# Mutations in a minibinder against a Butyricicoccus DUF2577 protein

The target is a DUF2577 domain-containing protein from Butyricicoccus.

Target sequence: MDNTYSGLAAAMNPRADPTDGFAIGFVTALAPLTVQMGDQTYYGDEITVARQLIERTEEVTPVSWQTSPQTCTASHAHDIPQNRVQLIIHSPLRTGQRVLILPKADQQSIYLVDILP

Starting binder sequence: GSRGRAIEIRLLDPESEEEEEGFSEMMREVAEENDKKPVRTPDGEEIRLREFGIYVYENTVVLEAEDGSRRSLRRLLAAANFLLSALQELNQ

Every structure here, and every gain, loss or lack of change in binding, is computed rather than measured.

## p.Ala6Val + p.Gln88Ala

This mutant is predicted to bind more tightly than the start and becomes the working design. Val6, in the binder's first strand, keeps the backbone hydrogen bond to target His90 and adds packing against it. Valine suits a strand, but the gain cannot be separated from the change at binder position 88, in the second helix, which only grazes the target before and after.

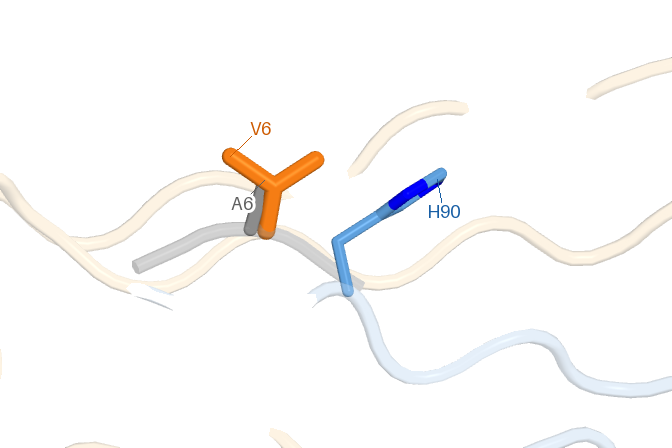
p.Ala6Val beside target His90, with the old side chain gray, the new one orange and the target blue. Here and below, any dashes link polar atoms that lie close in one sampled model; the text follows the consensus of the predictions, so the two can differ.

## p.Arg5Tyr + p.Glu29Arg + p.Asn81Asp

Predicted binding is weaker than for the working design. Binder Tyr5 keeps arginine's hydrogen bond to the backbone of target Gln52 but not to its side chain. In the second helix, Asp81 loses asparagine's packing on target Trp65, perhaps because a carboxylate suits that ring poorly. Binder Arg29 finds no stable partner, and the binder shifts.

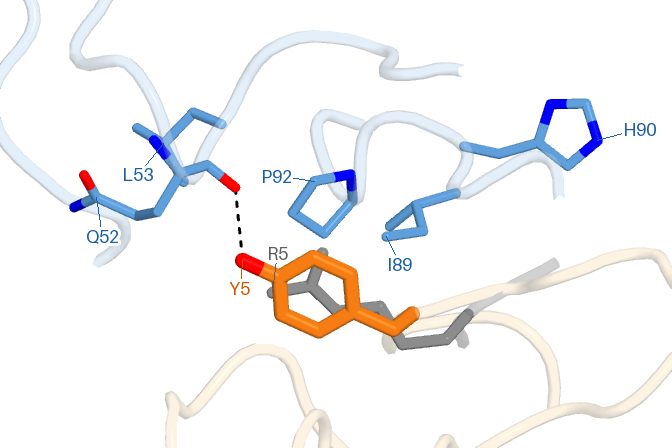
p.Arg5Tyr with target Gln52, His90 and Pro92.

## p.Ile7Val + p.Gly22Ala + p.Lys37Arg

The modelled interaction is essentially unchanged, and the mutations are not kept. Binder Val7 reaches target Leu87 and Ile89 as isoleucine does, suggesting that either branched side chain serves. Binder Ala22 gains packing on target His78, and Arg37 trades packing on target Ser68 for a hydrogen bond to its backbone.

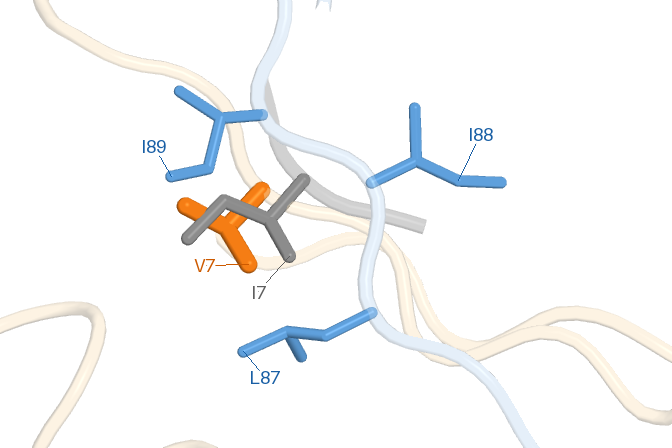
p.Ile7Val with target Leu87, Ile88 and Ile89.

## p.Val6Met + p.Glu8Tyr + p.Ala78Met

This mutant is a far poorer predicted binder. Both strand positions keep their backbone pairing, but Tyr8 loses glutamate's hydrogen bond to target His90 and its packing on target Ile88. That loss is a plausible cause, though Met6 also brings more bulk beside the same histidine. Binder position 78 still only brushes target Trp65.

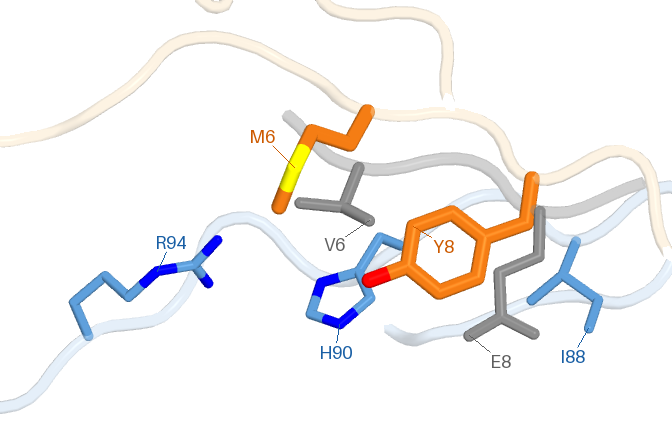
p.Glu8Tyr + p.Val6Met with target Ile88, His90 and Arg94.

## p.Glu8Val + p.Leu73Arg + p.Leu87Ile

Predicted binding is much weaker, and the binder cannot be placed reliably, so its new contacts are unknown. Valine cannot reproduce the side-chain hydrogen bond from binder Glu8 to target His90, and Arg73 could be repelled by nearby target Arg56. Binder position 87 has only marginal contacts beforehand.

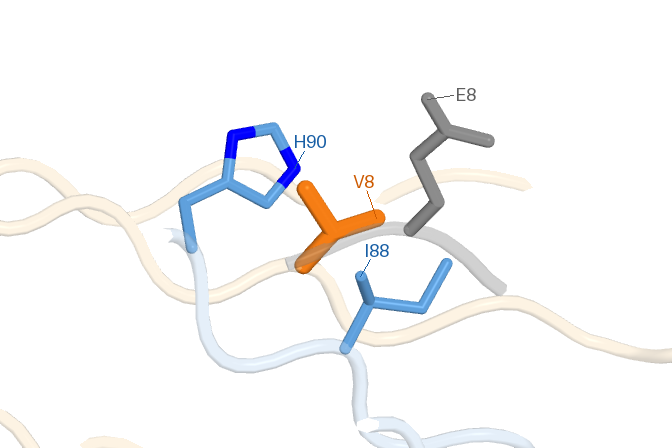
p.Glu8Val with target Ile88 and His90.

## p.Val6Ile + p.Leu12Tyr + p.Asp13Trp

The modelled interaction gets much weaker. Ile6 preserves valine's contacts, but the loop after the binder's first strand loses its hydrogen bonds to target Arg84 and its packing on target Arg84 and Gln86. The two large aromatics may fit this loop poorly, and they add no contact in exchange.

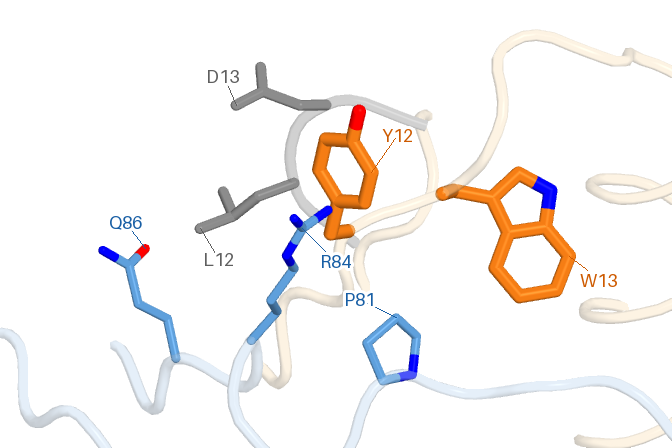
p.Leu12Tyr + p.Asp13Trp with target Pro81, Arg84 and Gln86.

## p.Glu15Phe + p.Glu19Tyr + p.Glu89Leu

This mutant is predicted to bind about as well as the working design, which stays. Binder positions 15 and 19 give up their salt bridges to target Arg84, but the binder shifts and its Asp13 forms one instead, possibly compensating. Phe15 rests against target Asn83, while binder Leu89 makes no lasting contact.

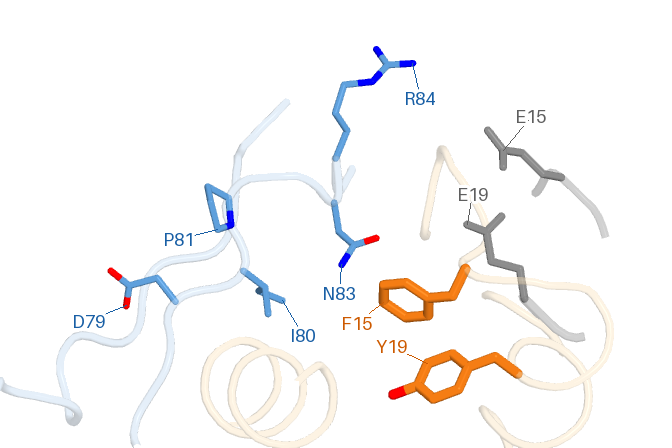
p.Glu19Tyr + p.Glu15Phe with target Ile80, Asn83 and Arg84.

## p.Val6Trp + p.Lys37Arg

The pair is predicted to bind worse. Binder Trp6 still pairs with and lies against target His90, while Arg37 moves from target Ser68 to Gln70. Since p.Lys37Arg also appears in a neutral mutant, suspicion falls on tryptophan's bulk, although the contacts show no clear cause.

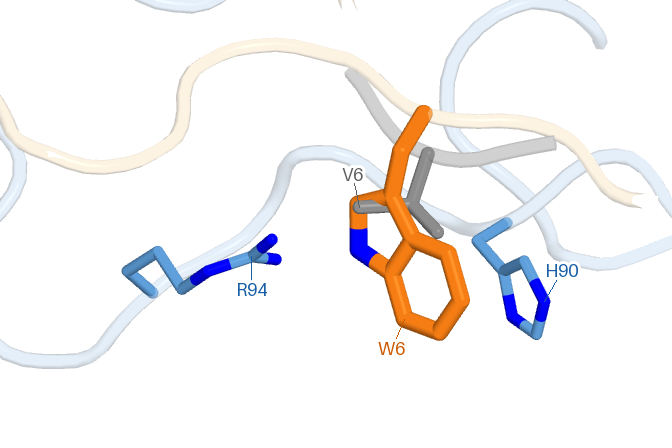
p.Val6Trp with target His90 and Arg94.

## p.Pro38Gly + p.Ala78Tyr

Predicted binding stays about level, and neither mutation is carried forward. Binder loop position 38 has no stable target contact in either form. Ala78 just grazes target Trp65, and the much larger tyrosine does not turn that proximity into packing.

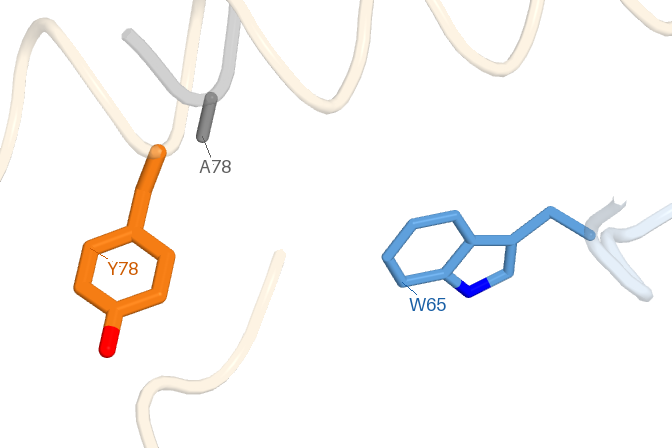
p.Ala78Tyr with target Trp65.

## p.Arg5Val + p.Arg70Leu + p.Asn81Leu

These mutations give a poorer predicted binder. Val5 loses both hydrogen bonds to target Gln52 and most of the contact with target Pro92. Binder Leu70 still lies against that glutamine, but Leu81 leaves target Trp65. The losses at binder positions 5 and 81 could both contribute.

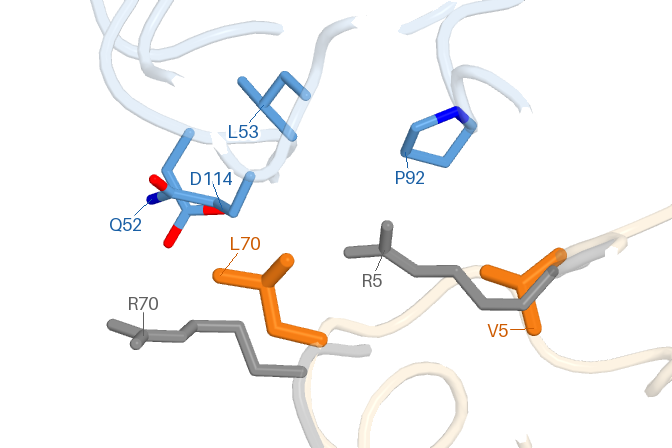
p.Arg70Leu + p.Arg5Val with target Gln52, Pro92 and Asp114.

## p.Arg5Met + p.Leu12Pro + p.Thr41Ile

This mutant is predicted to bind far more weakly. Met5 keeps packing on target Pro92 but loses the hydrogen bonds to target Gln52. Pro12, which lacks an amide hydrogen, touches target Arg84 without hydrogen bonding, and Ile41 has no stable contact. The binder shifts, and its Asp13, Glu15 and Glu19 also lose contacts with that arginine. No single mutation can be blamed.

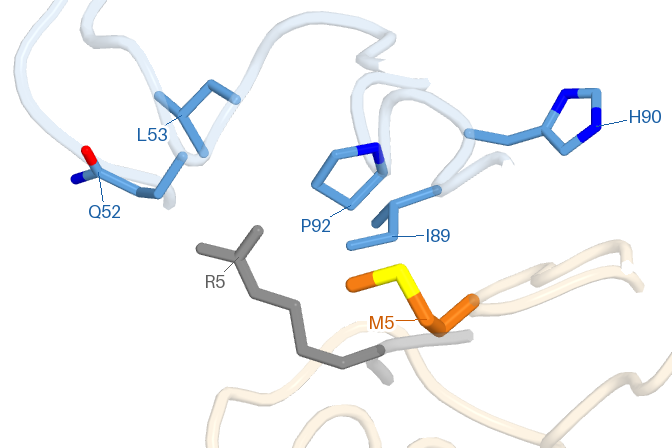
p.Arg5Met with target Gln52, His90 and Pro92.

## p.Glu15Arg + p.Glu29Leu + p.Leu73Val

The modelled interaction gets weaker. Binder Arg15 replaces a salt bridge to target Arg84 with a close pair of positive charges, and repulsion probably costs more than simply removing the acid. Binder positions 29 and 73 lose only faint contacts.

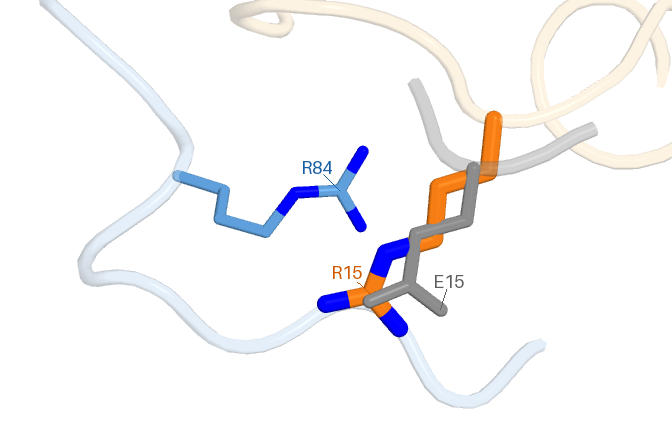
p.Glu15Arg with target Arg84.

## p.Gly4Met + p.Glu19Trp + p.Ser85Tyr

This mutant is predicted to bind worse, although all three side chains find partners. Met4 meets target Pro92 and Arg94, Trp19 meets target Ile80, Pro81 and Arg84, and Tyr85 meets target Trp65 and Pro69. However, the Glu19 salt bridge goes, and binder Arg5 loses its hold on target Gln52 and Pro92, which may outweigh the added packing.

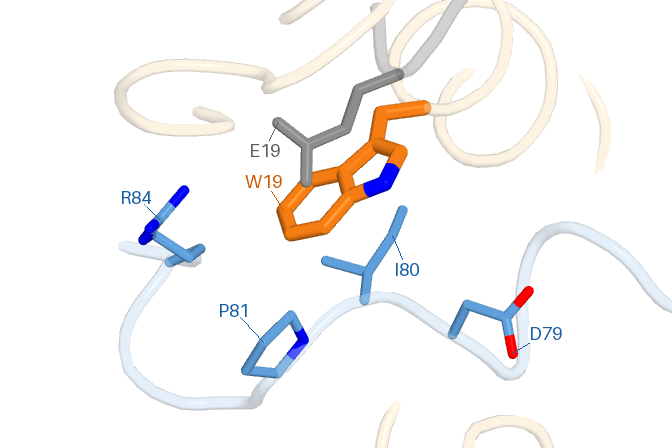
p.Glu19Trp with target Asp79, Ile80, Pro81 and Arg84.

## p.Leu12Pro + p.Asn81Arg + p.Leu84Ile

Predicted binding is stronger, and this mutant becomes the working design. In the second helix, Ile84 extends leucine's contact with target Val60 to target Pro62 and Val85, suggesting a better fit to this hydrophobic patch. Binder Arg70 gains a salt bridge to target Asp114, while Arg81 only skims target Val60 and Trp65. With Pro12, the binder again loses hydrogen bonds and a salt bridge to target Arg84, so these appear dispensable in this combination.

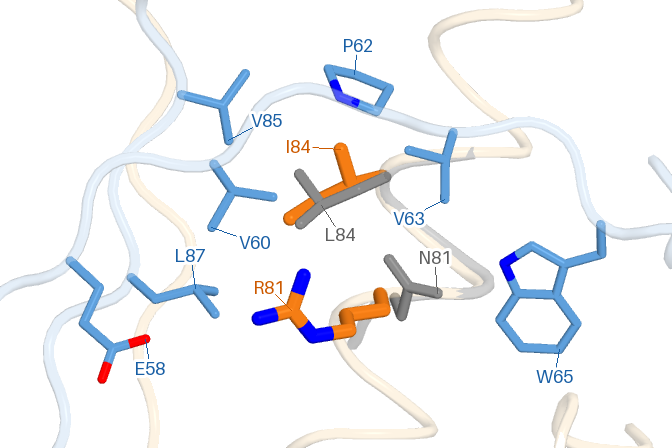
p.Leu84Ile + p.Asn81Arg with target Val60, Pro62, Trp65 and Val85.

## p.Leu11Tyr + p.Gly68Ala + p.Leu87Phe

This mutant is a better predicted binder, and all three mutations join the working design. Where binder Leu11 hardly reaches the target, Tyr11 lies against target Ile80, Pro81 and Val85. Phe87 keeps the contact with target Ile80, and Ala68 stays peripheral. The binder's first helix also gains packing on target Cys72 and Ile80. The rings may fill this nonpolar region more completely, though neither is tested alone.

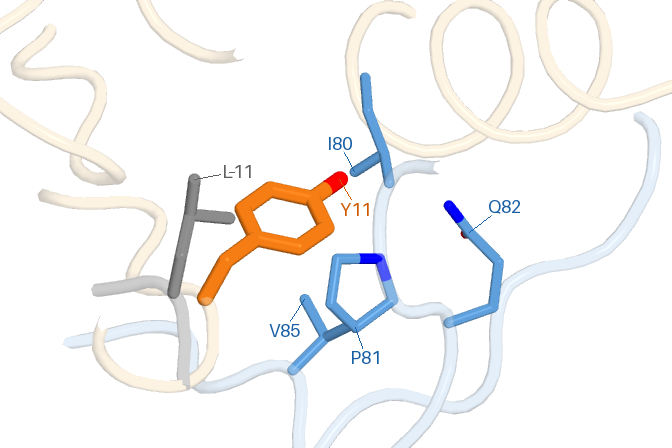
p.Leu11Tyr with target Ile80, Pro81, Gln82 and Val85.

## p.Pro42Gly + p.Ala78Gly + p.Arg81Ala

The mutant is predicted to bind more weakly. In the current working design, binder Ala78 and Arg81 both pack against target Trp65, and Pro42 lightly touches it. The smaller residues lose all these contacts, probably leaving the ring more exposed. Glycine may also destabilize the second helix.

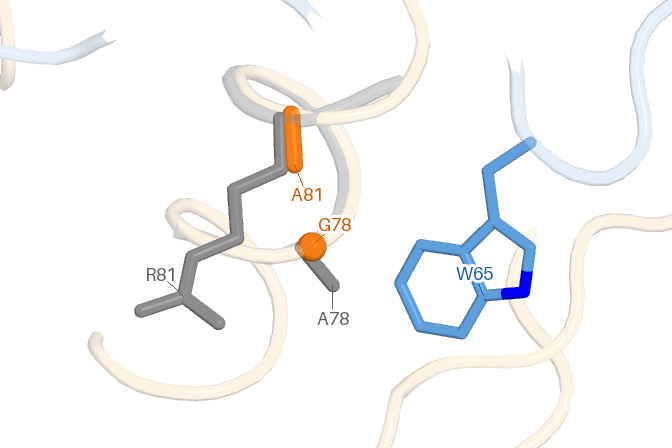
p.Arg81Ala + p.Ala78Gly with target Trp65.

## p.Arg5Val + p.Glu8Arg

Predicted binding is far weaker, and no reliable bound arrangement emerges. In the working design, Arg5 hydrogen bonds to target Gln52 and Glu8 to target His90. Removing one polar group and reversing the other's charge plausibly unseats the binder's first strand.

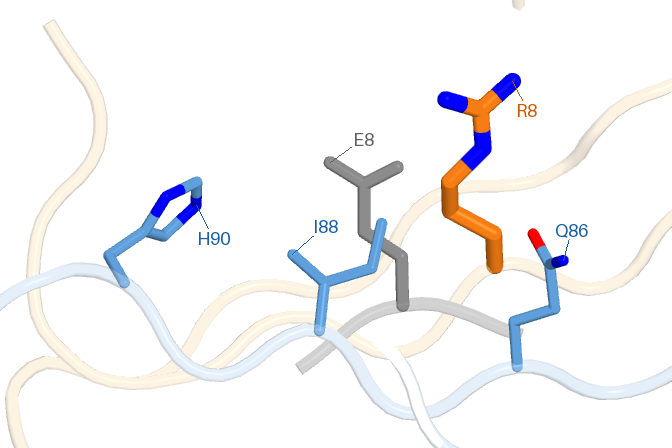
p.Glu8Arg with target Gln86, Ile88 and His90.

## The final design and what the target favors

The best design carries p.Ala6Val + p.Leu11Tyr + p.Leu12Pro + p.Gly68Ala + p.Asn81Arg + p.Leu84Ile + p.Leu87Phe + p.Gln88Ala. It is predicted to bind far more tightly than the start, with a confidently modelled interface.

Final binder sequence: GSRGRVIEIRYPDPESEEEEEGFSEMMREVAEENDKKPVRTPDGEEIRLREFGIYVYENTVVLEAEDASRRSLRRLLAAARFLISAFAELNQ

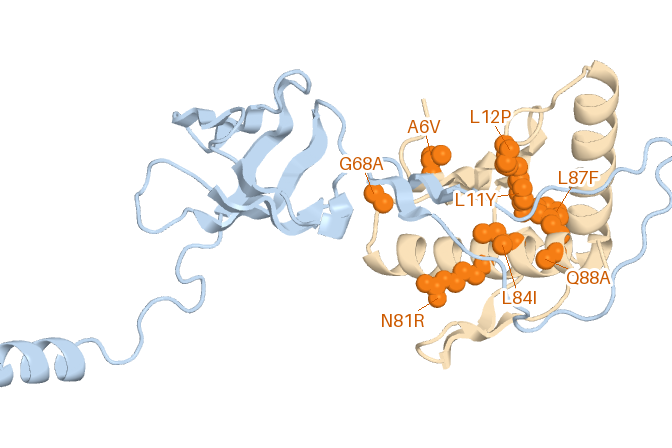
The final complex, with the target pale blue, the binder pale orange and side chains that differ from the start as orange spheres.

The predictions favor a binder strand whose positions 6, 8 and 10 pair with the backbone of target His90, Ile88 and Gln86. Along it they favor arginine at 5 to reach target Gln52, compact valine at 6, a branched hydrophobic residue at 7 and glutamate at 8 for target His90.

They also favor covering the target's nonpolar surfaces. Binder Tyr11 and Phe87 lie against target Ile80, binder Ile84 against target Val60, Pro62 and Val85, and binder Ala78 and Arg81 against target Trp65. Individual salt bridges to target Arg84 appear more expendable.

Because every mutant combines changes, these preferences are inferences. The predictions argue against replacing binder Arg5 or Glu8, enlarging Val6, placing large aromatics at both 12 and 13, putting a positive charge at 15, or trimming the side chains that cover target Trp65.